# Side-chain recognition between a nanobody and ribosomal protein L24

Target, archaeal 50S ribosomal protein L24: MVTYPDLDNTSYFTNRLLENKAGEKKGKIIMWRNKGEEIFRMILTCPECGTVNEKKQEFAKKPYRPNCDNCGAKFVIAKLKKEKPKK

Starting nanobody: EVKLVESGGGLVQPGGSLRLSCAASGGTSRILSEGWYRQTPGKQRDLVADISIFGRLKYGDSVKGRFTISRDNTKNTVYLQMNSLKPEDTAVYYCARRVLGYDDDLDNSYYYWGQGTQVTVSS

In silico complex, binder last:
């Protein structure tokens, strides 16, 4: 059973909207890795078929490429533009 | 760029109540959590209350059962209801928003801080 992360025990976290083939942002992904673990956990709502995927998946290197287990759609967790911290 | 503005501080008697508000404007979509911290002169900021993007709540040990954090997403505002106030609650209260930086590594996360609001509990 996939449980939402405790951010104090998390080494990686992302929360992104996912686009379908038409470019519509109809899906989303929450993906994280706990400290000391190699496996990633996710809750992925597929923008193509609407299936909610609650699963674990290993990734070798960035960019991470999760997929929908129902329809096989693949996504890319793209690198974000840098932002300067305040104060 | 996020701007956080606290309000609701002031002078209150022991046993009294205050409600702090933190209105956010501008900003980023990479929010991890929102919360309240407090600081007395010469000391580090201490966690008072935190609510994660998933709704998980955390409270400092000294305020559990007396303080309640809540969020109104329609107003982009976070509240701290402070009941049964004690003189040791006297501090500057800062609202804070924890965000991810340029990647998804939490070691690169950081905080936006408000300017703070003074809460003084004294007879």

The site combined a target strand, carrying Tyr12, Phe13, Thr14 and Arg16, with a loop in which Tyr4, Pro5 and Leu7 lay beside acidic Asp6 and Asp8. The binder's CDR2 met the loop, while CDR3 followed the strand. Numbering is sequential along each chain rather than by an antibody scheme.

All structures and binding effects described here were computed, not measured. Each variant was made from, and compared with, the best design so far, called the reference.

## 1. Arg30→Asn/Tyr102→Asp

Set against the starting design, the Arg30→Asn/Tyr102→Asp variant was inferior in predicted binding. In the binder, Arg30 of CDR1 had rested on target Leu80, near the like charge of target Arg16, and Tyr102 of CDR3 on target Lys82. The variant could not be placed reliably. Shorter side chains may have sacrificed packing, but neither substitution was tested alone.

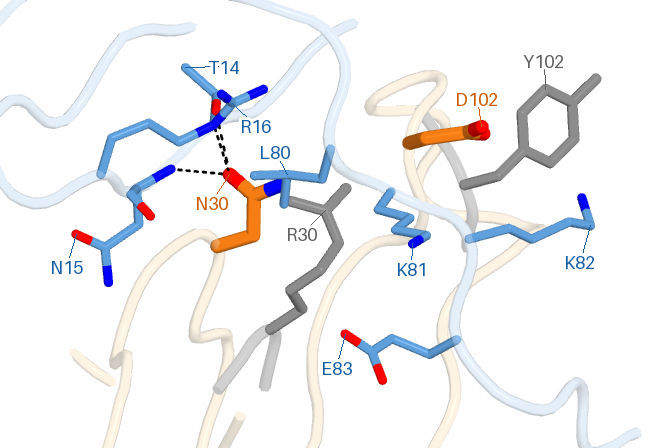
Arg30→Asn/Tyr102→Asp is shown with old side chains gray, new ones orange and target residues, including Arg16, Leu80 and Lys82, blue. Throughout, dashed lines are the polar contacts of just the one model drawn; the text counts only contacts that most of the models share.

## 2. Phe54→Ile

The Phe54→Ile variant was predicted to engage the target less strongly than the reference did. This CDR2 ring had nestled among target Tyr4, Pro5, Phe13 and Ile30. No dependable complex emerged with isoleucine, which was probably too small to span that hydrophobic patch.

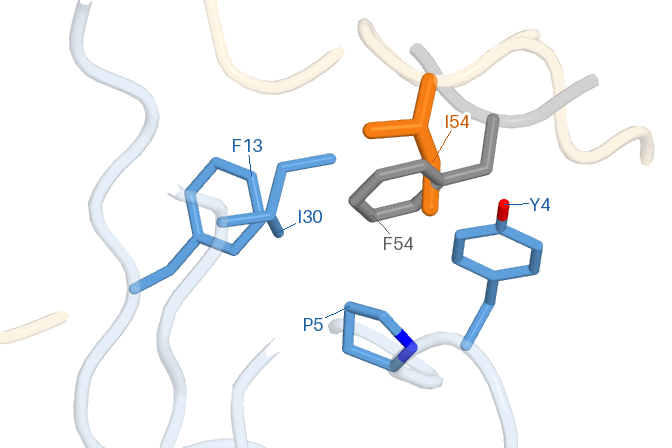
Phe54→Ile appears among target Tyr4, Pro5, Phe13 and Ile30.

## 3. Leu106→His

If Leu106→His went ahead, the reference was expected to remain the better binder. Leu106 in CDR3 had touched target Leu7 and the stretch from Thr10 to Phe13, with a backbone hydrogen bond to Ser11. The variant's placement was uncertain, but a polar imidazole plausibly suited this partly nonpolar surface poorly.

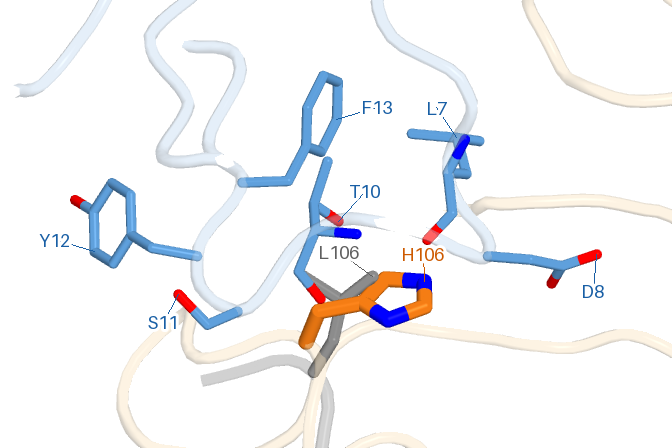
Leu106→His is drawn beside target Leu7, Ser11, Tyr12 and Phe13.

## 4. Tyr112→Gly

With Tyr112→Gly in place, predicted binding stayed about level, and the reference was retained. The CDR3 tyrosine had leaned on target Lys86, whereas glycine made no lasting contact. That interaction with the target's tail therefore seemed dispensable.

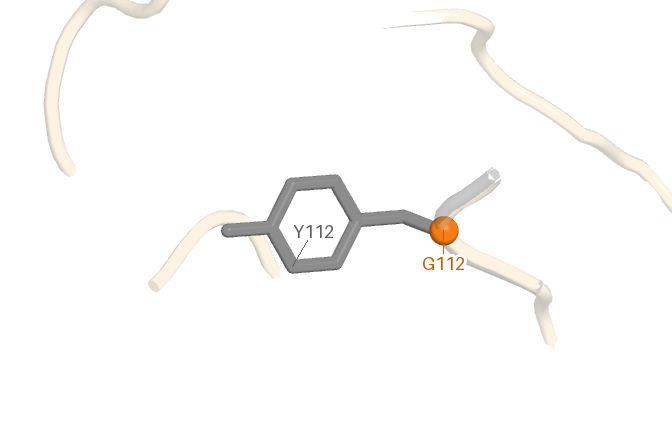
Tyr112→Gly is shown with the old binder laid onto the new pose and no target residue near enough to draw.

## 5. Arg56→Lys/Asp104→Trp

Were the binder to take on Arg56→Lys/Asp104→Trp, the predicted result would be a large loss of binding. Arg56 in CDR2 had formed a salt bridge with target Asp6. Asp104 in CDR3 had held the target strand through hydrogen bonds to Tyr12 and Thr14, backbone pairing with Phe13 and a salt bridge to Arg16. The variant found no convincing arrangement. Lysine kept its position's charge, making the bulky, neutral tryptophan the likelier cause, though the effects were not separated.

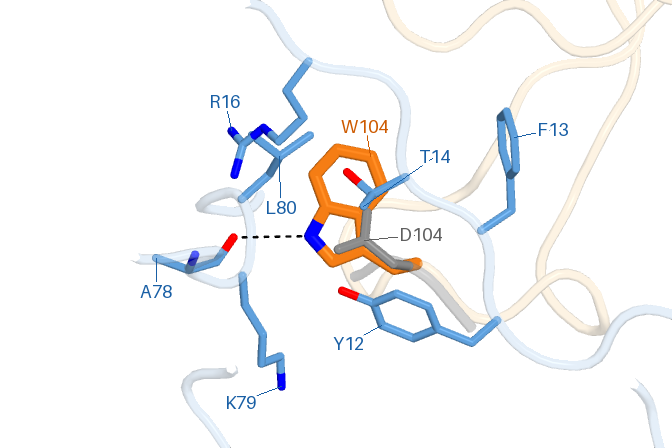
Asp104→Trp appears with target Tyr12, Phe13, Thr14 and Arg16.

## 6. Leu106→Pro

When it came to Leu106→Pro, modelled binding got much better, and this variant became the reference. Proline kept contact with target Thr10 and Tyr12 but gave up leucine's other interactions, including the backbone bond to Ser11. Elsewhere, binder Phe54 reached target Leu7, and binder Arg98 and Asp107 gained salt bridges to target Asp8 and Lys35, respectively. Proline restricts the backbone and may have held CDR3 in a shape that served its neighbours.

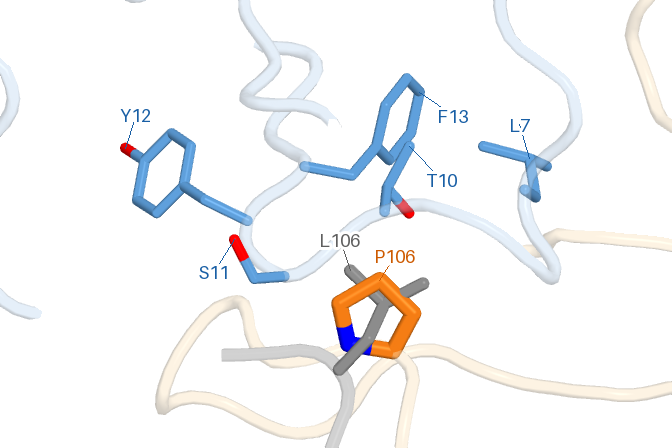
Leu106→Pro is shown against target Leu7, Thr10, Ser11, Tyr12 and Phe13.

## 7. Glu34→Asp/Ser109→Ala

Compared with the new reference, Glu34→Asp/Ser109→Ala was superior in computed binding, and both substitutions were carried forward. Neither position, in CDR1 and CDR3 respectively, touched the target consistently before or after, so the contacts did not explain the gain.

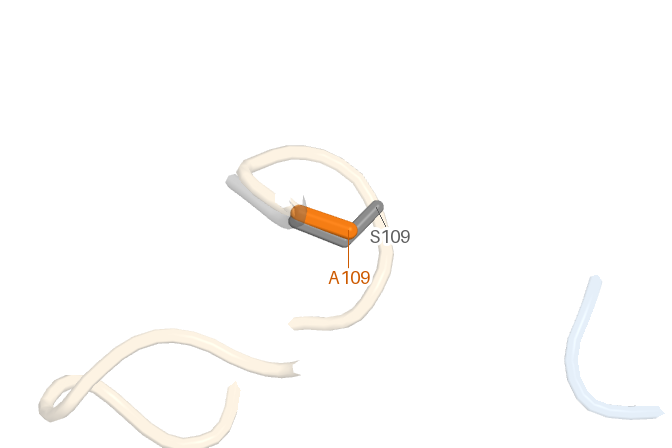
Ser109→Ala is shown with no target residue close enough to draw.

## 8. Phe54→Ile

On this background, the Phe54→Ile variant was predicted to engage the target far less strongly than the reference did. Isoleucine retained target Tyr4, Pro5 and Phe13 but missed Leu7 and Ile30. New contacts from binder Ser52 and Arg56 to the target loop did not compensate, again suggesting that the ring's breadth mattered.

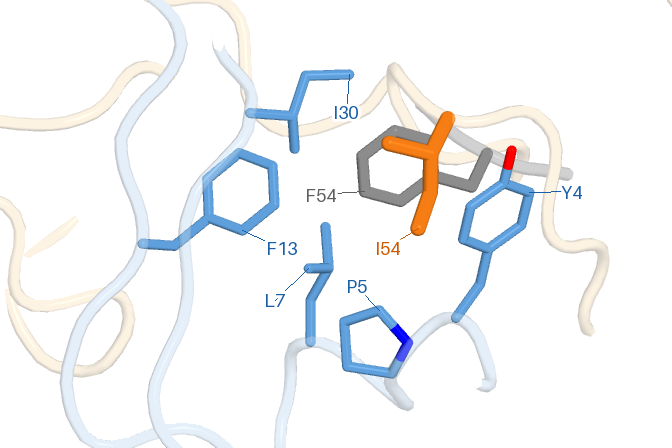
Phe54→Ile is drawn with target Tyr4, Pro5, Leu7, Phe13 and Ile30.

## 9. Phe54→Tyr

If Phe54→Tyr was adopted, the reference was expected to be much the better binder. Tyrosine kept all the ring's packing partners, although binder Lys58 lost its salt bridge to target Asp6. The contacts explained so large a decline only partly; the hydroxyl may have been costly to bury in a hydrophobic patch.

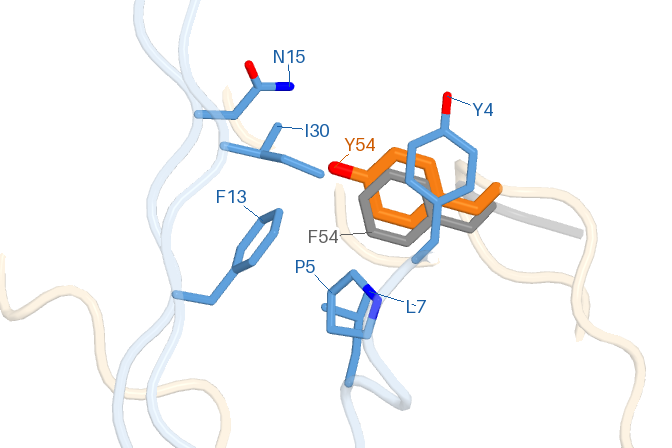
Phe54→Tyr appears among target Tyr4, Pro5, Leu7, Phe13, Asn15 and Ile30.

## 10. Arg98→Asp/Asp104→Ser

With Arg98→Asp/Asp104→Ser in place, predicted binding fell steeply, and no trustworthy complex was obtained. These CDR3 residues had formed salt bridges with target Asp8 and Arg16, respectively. Charge reversal at position 98 presumably turned attraction into repulsion, while serine offered Arg16 no countercharge. Either could have driven the loss.

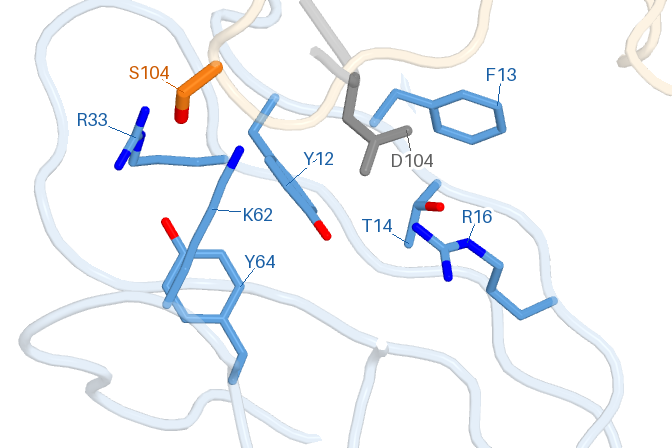
Asp104→Ser is shown near target Tyr12, Phe13, Thr14 and Arg16, with the variant laid onto the earlier design's pose.

## 11. Asp103→Trp/Tyr112→Phe

Were Asp103→Trp/Tyr112→Phe introduced, the computed result would be a loss of binding. Asp103 in CDR3 had only grazed target Lys62, and tryptophan lay against target Lys79 instead. Binder Phe112 kept target Lys86 but not Lys87, and binder Tyr102 left target Leu80. The earlier tolerance of glycine at position 112 pointed tentatively to the tryptophan.

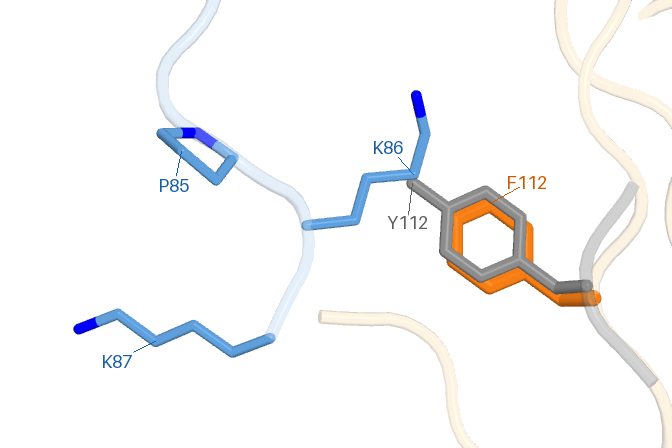
Tyr112→Phe is drawn beside target Pro85, Lys86 and Lys87.

## 12. Arg30→Lys

As for Arg30→Lys, predicted binding got worse. Lysine escaped the like charge of target Arg16, touched target Leu80 and paired with target Glu83. However, binder Asp104 exchanged its bonds to target Thr14 and Arg16 for a salt bridge to Lys62. The local gain may thus have cost a more valuable hold on the strand.

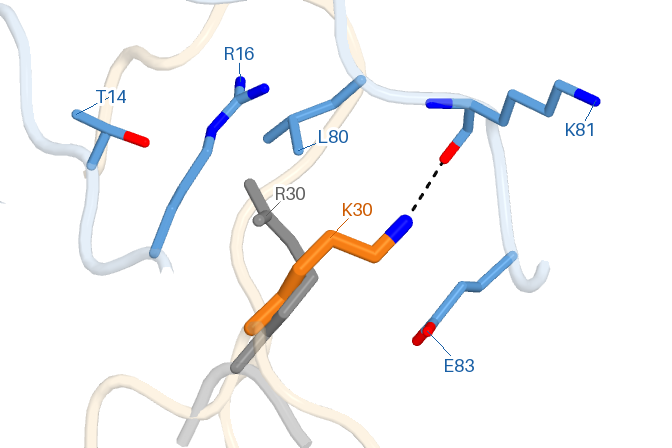
Arg30→Lys appears with target Thr14, Arg16, Leu80 and Glu83.

## 13. Asp105→Tyr

Set against the reference, the Asp105→Tyr variant showed superior predicted binding and replaced it. The CDR3 aspartate had scarcely reached target Ser11, whereas tyrosine lay against target Tyr12 and hydrogen-bonded to Lys62. Binder Asp104 also gained a hydrogen bond to target Tyr12, and binder Ile53 met target Leu7. A ring with a polar tip apparently suited this mixed aromatic and charged surface.

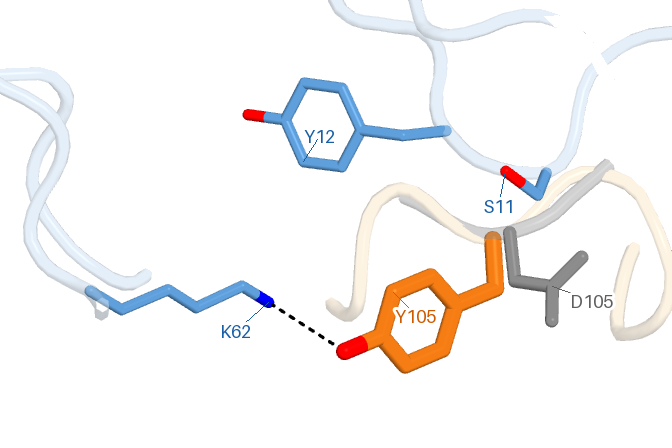
Asp105→Tyr is shown beside target Ser11, Tyr12 and Lys62.

## 14. Pro106→Leu

The Pro106→Leu variant engaged the target less strongly in the model than the reference did. Leucine recovered target Leu7 and the backbone bond to Ser11, but salt bridges from binder Lys58 to target Asp6 and binder Arg98 to target Asp8 disappeared. This reversal supported the inference that proline helped by positioning other residues.

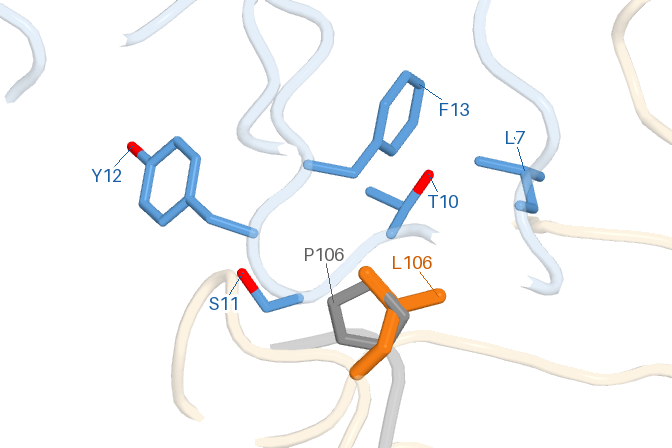
Pro106→Leu is drawn against target Leu7, Thr10, Ser11, Tyr12 and Phe13.

## 15. Ser52→Arg/Tyr105→Trp

If Ser52→Arg/Tyr105→Trp went ahead, the reference was predicted to be the better binder by far. Ser52 in CDR2 had brushed target Leu7. Arginine instead paired with target Asp8, perhaps displacing binder Arg98, which lost that salt bridge. Tryptophan touched target Ser11 in place of Tyr12 and Lys62. Binder Phe54 and Lys58 also parted from target Leu7 and Asp6, respectively. Neither substitution could be blamed alone.

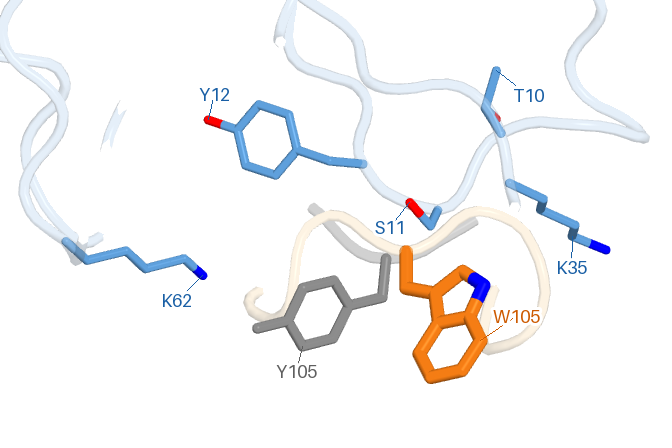
Tyr105→Trp appears near target Ser11, Tyr12, Lys35 and Lys62.

## 16. Ser52→Glu/Phe54→Met

With Ser52→Glu/Phe54→Met in place, computed binding fell. Glutamate hydrogen-bonded to the backbone of target Leu7 but brought negative charge near Asp6 and Asp8, and binder Arg56 lost its salt bridge. Methionine kept target Tyr4, Phe13 and Ile30 while missing Pro5 and Leu7. Repulsion and reduced packing could both have contributed.

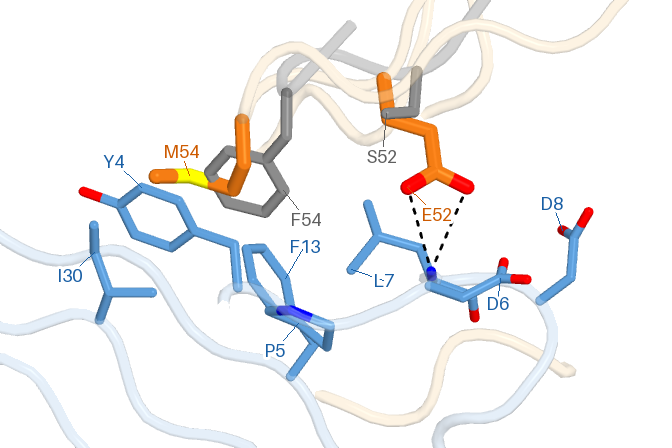
Ser52→Glu/Phe54→Met is shown with target Tyr4, Asp6, Leu7, Asp8, Phe13 and Ile30.

## The final design and the target's preferences

The best design was variant 13, which carried Glu34→Asp/Asp105→Tyr/Leu106→Pro/Ser109→Ala and was predicted to bind far better than the start.

Final nanobody: EVKLVESGGGLVQPGGSLRLSCAASGGTSRILSDGWYRQTPGKQRDLVADISIFGRLKYGDSVKGRFTISRDNTKNTVYLQMNSLKPEDTAVYYCARRVLGYDDYPDNAYYYWGQGTQVTVSS

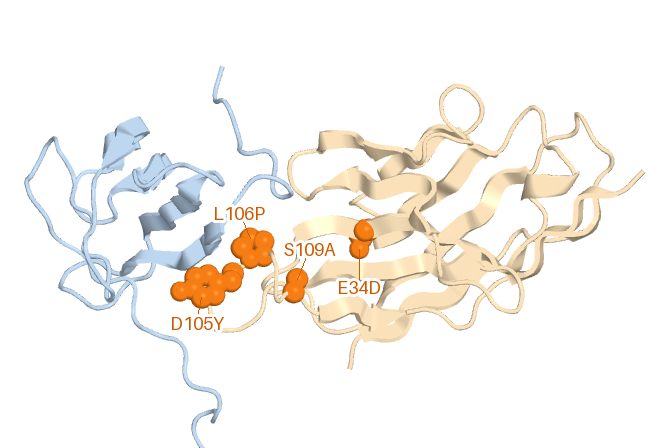
The final complex is shown with the target pale blue, the binder pale orange and side chains differing from the start as orange spheres.

The predictions favored a hydrophobic centre, with binder Leu32, Ile53, Phe54 and Leu100 gathered around target Phe13. Position 54 did best with phenylalanine, since both isoleucine and tyrosine fell short. Beside this centre, the preferred designs kept positive side chains at binder positions 56, 58 and 98, facing target Asp6 and Asp8.

Along CDR3, the predictions favored aspartate at 104 for target Thr14 and Arg16, although it was never replaced alone. They also favored tyrosine at 105 for target Tyr12 and Lys62, and proline at 106, probably for loop shape. Arginine was preferred to lysine at binder position 30, binder Asp34 and Ala109 helped when introduced together, and binder Tyr112 appeared expendable.

More tentatively, the paired substitutions argued against charged side chains at binder position 52 and tryptophan at positions 103 to 105. Above all, the predictions disfavored new local contacts that came at the expense of established salt bridges to target Asp6, Asp8 and Arg16.